# Lab Notebook: A Minibinder on the Strand Face of an Archaeal Arrestin-like Domain

The target is the arrestin-like N-terminal domain-containing protein from an uncultured archaeon. The binder is an 86-residue helical minibinder.

Target sequence: MNILEPGGTLDIGLKKDSFMPGEMLKGRVKLILDKPVKARRFLISLIGEEWVDVSCGSGKSQRAKKEEIKIHGDEIELSGETVYDLVEKDFEFKIPEDAPPTIEGNGAGLRWFLHAKLDISMGRDKNARRELFVY

Starting binder sequence: MSKREEVIEELTEDFIKFAKENFGKEVDREEVKKLFEENLENMPISYASAVYAFAKVLKMLGLDFDDEEFDEFKDMIMALMKAIKQ

The site poses a mixed chemical problem. Target strands present V52, V54, C56, I69 and I71, which favor nonpolar contact, but the charged residues E50, R63, K65 and E67 sit among them. Beside the strands, target loops contribute I103, N106 and G107. A binder must therefore cover greasy patches while answering charges of both signs.

The starting binder meets this with three segments. The loop at P44 and S46 leads into helix 3, which lies near E50, I69, V52 and the N106 loop. The loop at D64 and F65 reaches S58, V54 and C56. Helix 4 then places D67, F70, D71 and K74 over the charged strand.

Every structure and every effect below is computed, taken from a prediction model's judgment of the interface, and none has been tested at the bench.

## 1. S46T/D64H/D66T

This variant changed three binder loop residues. S46 hydrogen-bonded to target E50, D64 packed against S58, and D66 came only marginally near C56 and R63.

The combination was predicted to be neutral. T46 kept the hydrogen bond to E50, H64 still rested on S58, and T66 remained at the margin near C56. Threonine carries a hydroxyl just as serine does, which probably explains why the E50 contact survived. The parent sequence stayed as it was.

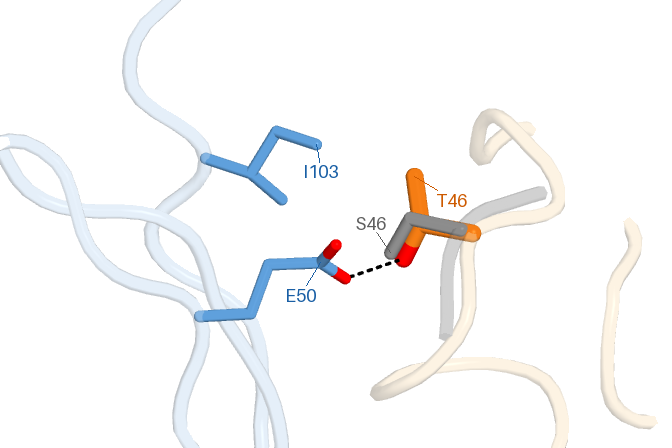
Close-up of S46T near target residues E50 and I103, with the old side chain in gray, the new one in orange and the target's residues in blue. Throughout, dashed lines are the polar contacts of just the one model drawn; some don't hold up in repeat predictions, and the text doesn't count them.

## 2. V7I/L35K

These swaps fell on helices 1 and 2 of the binder. Neither V7 nor L35 had a steady contact with the target.

Predicted affinity was essentially unchanged. I7 and K35 also made no steady target contact, so a small effect is unsurprising. Elsewhere, binder K74 gained a salt bridge with target E67, yet the prediction did not improve with it. The parent sequence was retained.

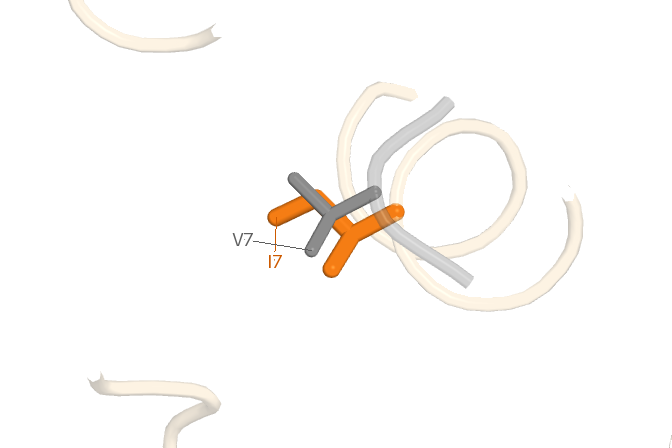
Close-up of V7I, with no target residue close enough to be drawn.

## 3. P44E/S46N

Both swaps sat in the loop before helix 3. P44 packed against target I103, and S46 hydrogen-bonded to E50.

The pair was predicted to weaken binding. E44 made only marginal contact with P101 and I103, while N46 leaned on E50 without the hydrogen bond. A likely reason is that a charged glutamate suits nonpolar I103 poorly, though the two swaps were not separated. The parent sequence carried on unchanged.

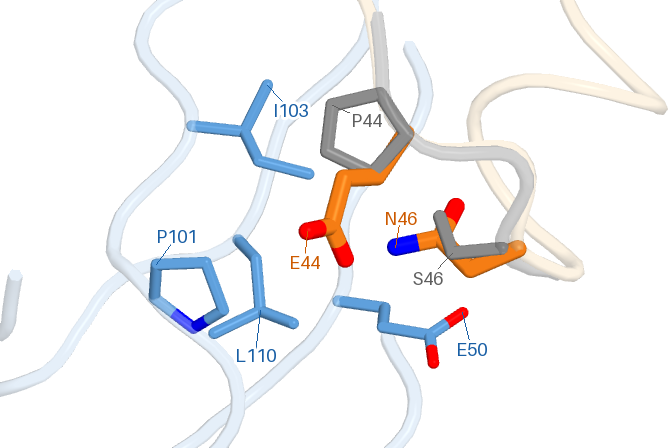
Close-up of P44E and S46N, with target residues E50, P101, I103 and L110.

## 4. M43L/A48H/F65R

Three separate places changed here. M43, in a loop, only grazed target I103. A48, on helix 3, packed against E50 and hydrogen-bonded to it through its own backbone. F65 packed on V54, S55 and C56, with a backbone-to-backbone hydrogen bond to G57.

Predicted affinity decreased sharply. The model no longer placed the binder reliably, so there are no new contacts to interpret. One plausible contributor is the loss of F65's aromatic ring beside V54 and C56, where a charged arginine fits less well, but the three swaps cannot be told apart. The parent sequence was kept.

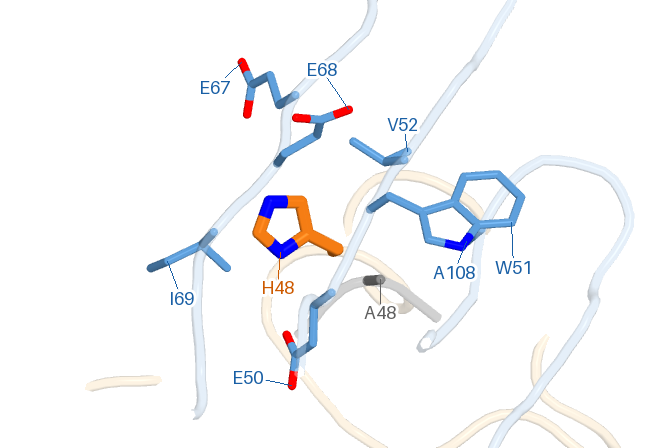
Close-up of A48H, with target residues including E50, V52, E67 and I69.

## 5. D64R/F65K

This variant placed two basic residues side by side in the loop before helix 4. D64 had packed on target S58, and F65 had covered V54, S55 and C56 while its backbone bonded to that of G57.

The change was predicted to be strongly deleterious. Again the predicted placement was too uncertain to yield contacts. Lysine's charge is probably a poor replacement for a phenylalanine ring over nonpolar V54, although D64R may have contributed. The parent sequence did not change.

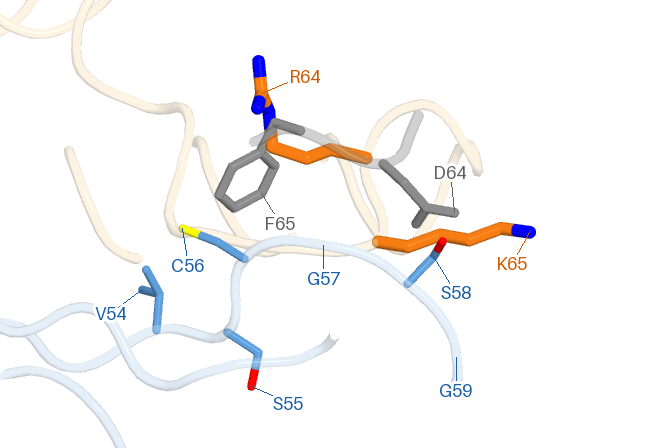
Close-up of D64R and F65K, with the variant laid onto the earlier design's pose near target residues V54, S55, C56, G57 and S58.

## 6. Y47D/F65M/F70Y

Y47, on helix 3, hydrogen-bonded to target E50 through its backbone and packed on I69. F65 held V54, S55 and C56, and F70, on helix 4, covered V54, C56, K65 and E67.

The triple swap was predicted to be harmful. D47 only skimmed E50 and I69, and M65 kept C56 and the G57 backbone bond but lost V54 and S55. Y70 preserved all of F70's packing and added a hydrogen bond to E67, while K74 gained a salt bridge with E67. Those additions did not rescue the variant. Putting acidic D47 next to acidic E50 is one likely cost. The parent sequence remained in place.

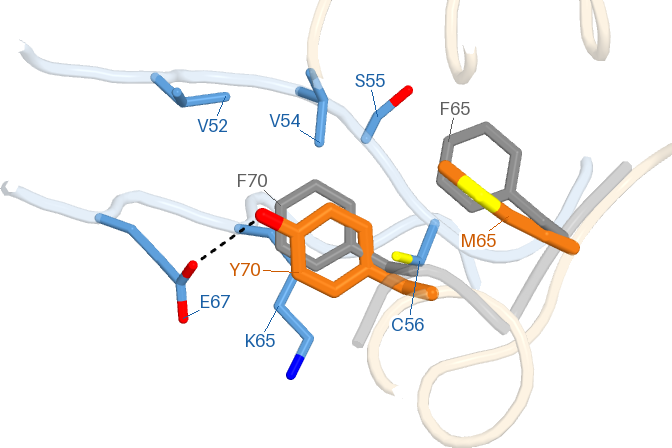
Close-up of F65M and F70Y, with target residues V52, V54, S55, C56, K65 and E67.

## 7. A48L/F70I

A48 packed against target E50 and made a backbone hydrogen bond to it. F70 spread over V54, C56, K65 and E67.

Together, the swaps brought a large predicted loss of affinity. No dependable arrangement emerged, so the contacts of L48 and I70 are unknown. Leucine is much bulkier than alanine and may not fit where A48 meets E50, but the loss of F70's ring could matter as much. The parent sequence was not replaced.

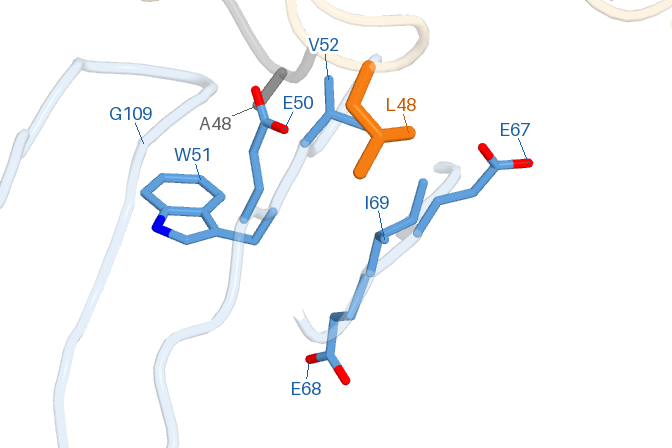
Close-up of A48L, with target residues including E50, V52, I69 and G109.

## 8. F15V/V51I

F15, on helix 1, had no steady contact with the target. V51, on helix 3, packed against target V52.

This variant was predicted to strengthen binding, and it became the new parent sequence. V15 still made no steady contact, I51 stayed on V52, and Y47 now also packed on E50. Isoleucine's slightly larger nonpolar side chain may suit V52, but F15V was never tested apart from it.

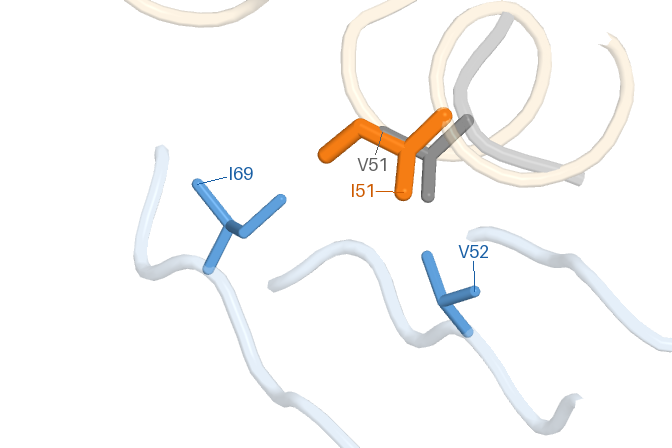
Close-up of V51I, with target residues V52 and I69.

## 9. P44Y/A48G

P44 packed on target I103. A48 packed on E50 and hydrogen-bonded to it through the backbone.

The pair was predicted to be deleterious. Y44 actually touched more of the target, reaching P100, P101 and I103. G48 kept the backbone hydrogen bond but lost the packing on E50. Glycine has no side chain to fill that space, which may account for part of the loss, and the added tyrosine contacts evidently did not compensate. The parent sequence from the previous variant stood.

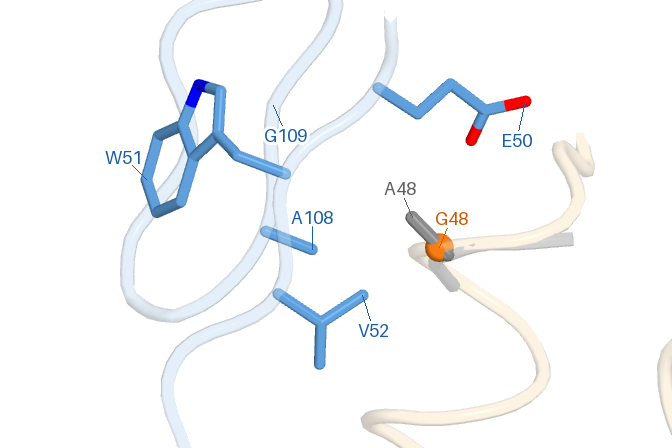
Close-up of A48G, with target residues E50, W51, V52, A108 and G109.

## 10. S46T/M81V

S46 hydrogen-bonded to target E50, while M81, on helix 4, had no steady target contact.

Predicted affinity increased, and both swaps entered the parent sequence. T46 made the same hydrogen bond, V81 remained off the target, and Y52 gained packing on V52. These contacts do not clearly explain the gain. S46T had been part of a neutral variant in an earlier parent, but that does not assign the credit to M81V.

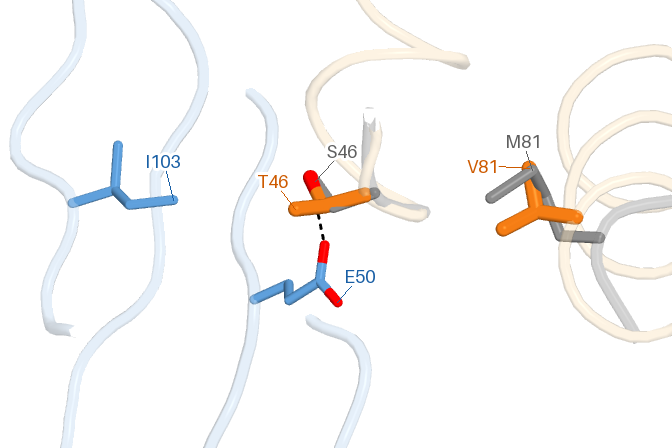
Close-up of S46T and M81V, with target residues E50 and I103.

## 11. Y47R/S49Y/Y52S

All three swaps lay on helix 3. Y47 packed on target E50, I69 and I71 and made a backbone hydrogen bond to E50. S49 only brushed A108. Y52 packed on V52, V54, G107 and A108, and its side chain hydrogen-bonded to the backbone of N106.

The variant was predicted to weaken binding. R47 gained a salt bridge with E50 and kept I69, but lost I71. Y49 packed on I103 and A108, whereas S52 was left with only marginal contacts. Elsewhere, F65 lost V54 and D67 lost its salt bridge with K65. Serine is probably too small to do the work of Y52. The parent sequence was unchanged.

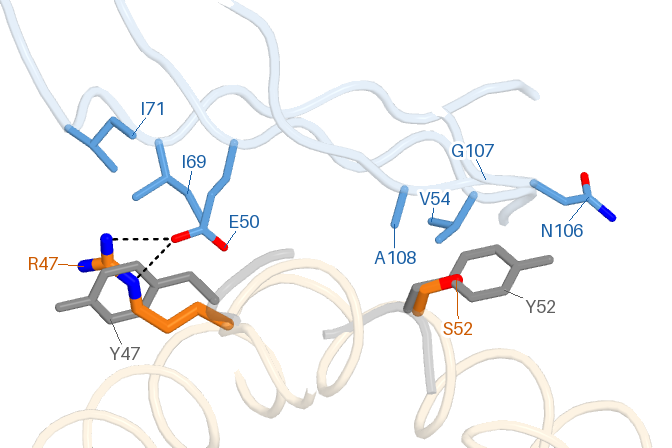
Close-up of Y47R and Y52S, with target residues including E50, I69, I71, N106 and A108.

## 12. D67R/F70M

D67 formed salt bridges with target R63 and K65. F70 packed on V54, C56, K65 and E67.

This pairing was predicted to be severely harmful. R67 sat against K65 with like charge, and M70 lost E67. K74 gained a salt bridge with E67, but Y52 and F65 lost V54, and K59 lost its hydrogen bond to the backbone of S55. Replacing an acid with a base beside R63 and K65 likely creates repulsion, though F70M may also have contributed. The parent sequence held.

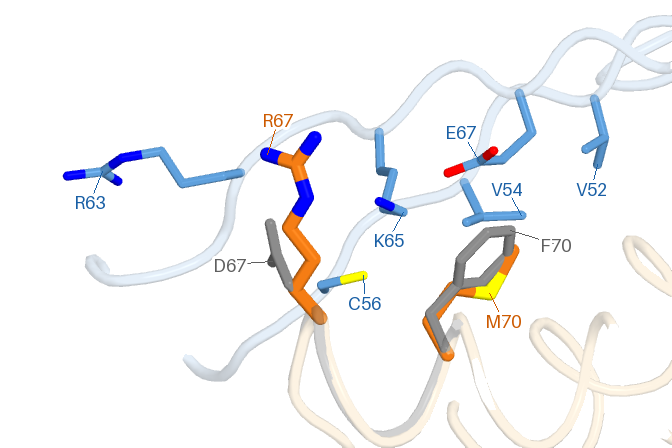
Close-up of D67R and F70M, with target residues V52, V54, C56, R63, K65 and E67.

## 13. D66L/V81L/K85R

D66 sat at the margin near target C56 and G57. V81 and K85, both on helix 4, had no steady target contact.

No meaningful change in affinity was predicted. L66 stayed at the same margin, and L81 and R85 stayed off the target. With so little contact before or after, these positions probably have little direct influence here. The parent sequence was kept.

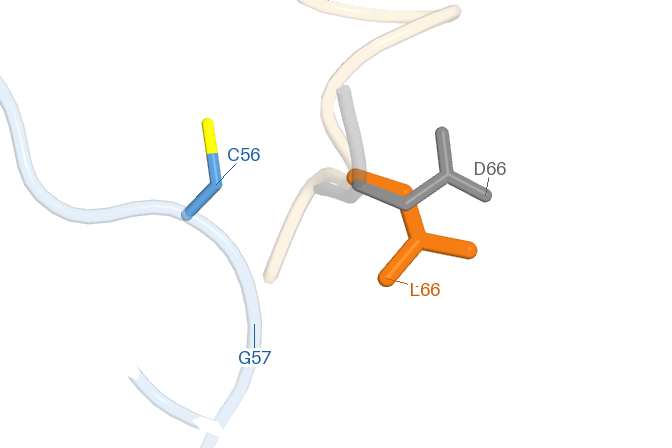
Close-up of D66L, with target residues C56 and G57.

## 14. D67E/V81I

D67 bridged target R63 and K65, and V81 made no steady contact.

The pair was predicted to be harmless, with no clear gain. E67 packed on C56 and K65 but no longer showed either salt bridge, while I81 stayed away from the target. F65 also lost V54. Glutamate keeps the negative charge near the two bases, which may be why the swap was tolerated. The parent sequence was not updated.

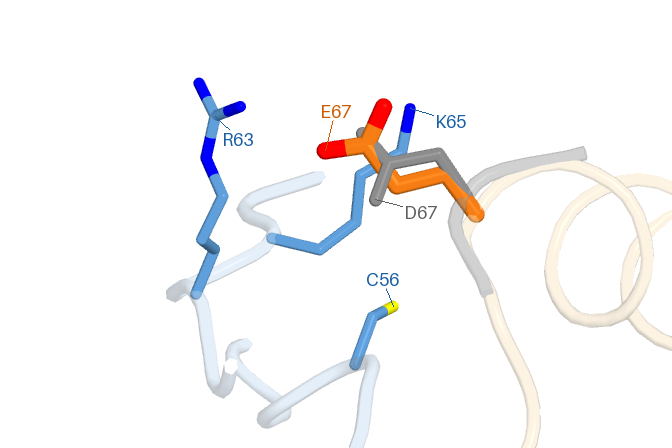
Close-up of D67E, with target residues C56, R63 and K65.

## 15. Y52W/F70H

Y52 packed on target V52, V54, G107 and A108 and used its side chain to hydrogen-bond to the N106 backbone. F70 covered V54, C56, K65 and E67.

The swaps were predicted to be deleterious. W52 kept G107 and A108 but lost V52, V54 and the N106 hydrogen bond. H70 retained all four of F70's packing partners. F65 exchanged V54 for S55, K59 lost the bond to S55, and K74 gained a salt bridge with E67. Tryptophan lacks tyrosine's hydroxyl, which fits the missing N106 bond, but F70H cannot be cleared of blame. The parent sequence remained.

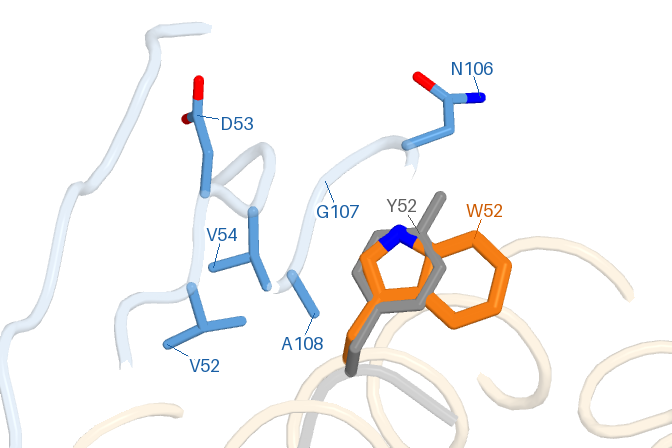
Close-up of Y52W, with target residues V52, D53, V54, N106, G107 and A108.

## 16. D67W/F70Q

D67 held salt bridges with target R63 and K65, while F70 packed on V54, C56, K65 and E67.

A large drop in affinity was predicted. W67 packed on C56 alone, and Q70 had no steady target contact. New salt bridges from D66 to R63 and from K74 to E67 did not offset this. K59 lost its bonds to the backbones of S55 and G57, and F65 lost V54. Polar glutamine is probably a weak stand-in for phenylalanine at this mostly nonpolar patch, though the loss of D67's charge came with it. The parent sequence continued.

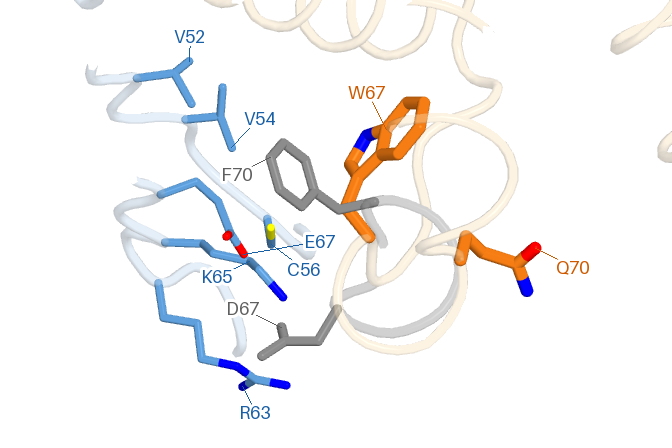
Close-up of D67W and F70Q, with target residues V52, V54, C56, R63, K65 and E67.

## 17. V7I/S49T/D66T

V7 had no steady contact with the target. S49 only brushed A108, and D66 sat marginally near C56 and G57.

This combination was predicted to be beneficial, and all three swaps were carried forward. I7 still made no steady contact, T49 packed on I103, and T66 stayed marginal at C56. D67 gained packing on C56 but lost its salt bridge with K65. Threonine's extra methyl group may favor the contact with I103, although the three swaps were not isolated.

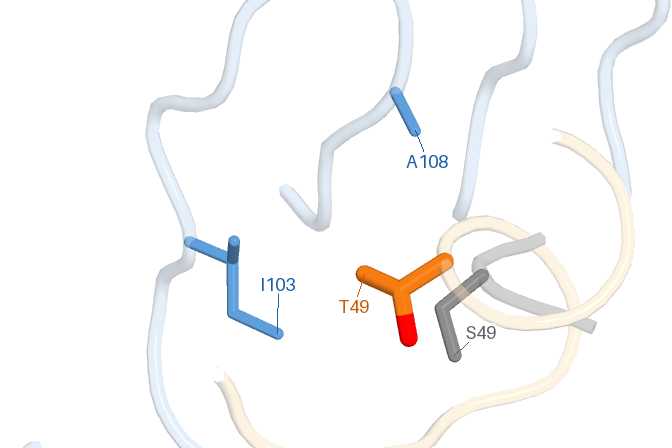
Close-up of S49T, with target residues I103 and A108.

## 18. T49W/K74Q

T49 packed on target I103, and K74, on helix 4, packed on E67.

The pair was predicted to be strongly harmful. W49 touched I103, G105 and A108, and Q74 still packed on E67, so the contacts listed do not explain the loss. Tryptophan's bulk may strain this position, and the loss of lysine's positive charge beside E67 is an equally open possibility. The parent sequence was kept.

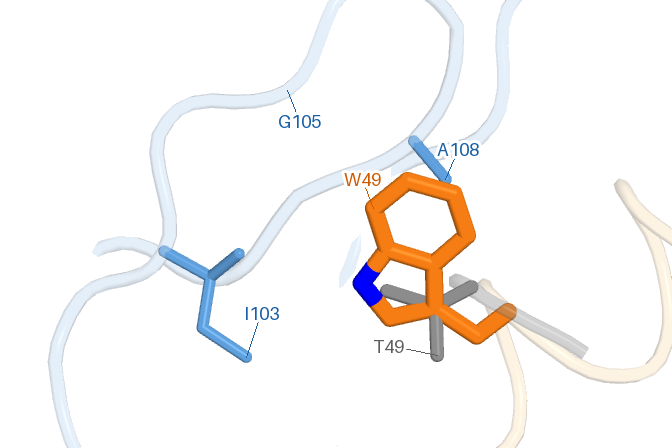
Close-up of T49W, with target residues I103, G105 and A108.

## What this target wants from a binder

The best design overall was the V7I/S49T/D66T variant, which also carried F15V, V51I, S46T and M81V from earlier. Its predicted affinity was far better than the starting design's.

Final binder sequence: MSKREEIIEELTEDVIKFAKENFGKEVDREEVKKLFEENLENMPITYATAIYAFAKVLKMLGLDFTDEEFDEFKDMIMALVKAIKQ

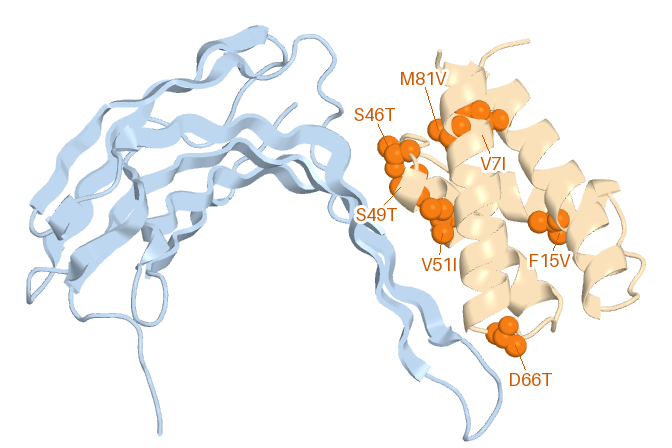
The whole final complex, with the target in pale blue, the binder in pale orange and side chains that differ from the start shown as orange spheres.

The predictions favor an aromatic core on the binder. F65 covers V54 and C56, and F70 spans V52, V54, C56, K65 and E67. Every variant that replaced either one was predicted to be worse, even when Y70 or H70 preserved the packing. Each came with other swaps, so the cost of any single replacement is uncertain. Y52 also appears worth keeping, since it combines packing near V54 and A108 with a hydrogen bond to the N106 backbone, which neither serine nor tryptophan retained. Y47 belongs over E50, I69 and I71, and neither aspartate nor arginine was part of a successful replacement.

Near E50, the predictions favor a small A48. Variants with histidine, leucine or glycine there all fared worse, again alongside other swaps. Position 46 accepts serine or threonine, both of which hydrogen-bond to E50, while asparagine appeared only in a weakened variant. P44 suits I103 better than the tested glutamate or tyrosine combinations did. V51I and S49T are promising modest nonpolar additions near V52 and I103, but neither was tested alone, and larger aromatics at position 49 appeared only in losing variants.

Charge should complement the target. An acid at position 67 suits R63 and K65, and glutamate was tolerated there, whereas arginine and tryptophan appeared in sharply weakened variants. K74 sits suitably by E67, but gaining a formal salt bridge there never coincided with a predicted improvement. The broader lesson is that added contacts do not guarantee a better binder. The predictions favor preserving the aromatic core, matching charge and making small adjustments at the edges.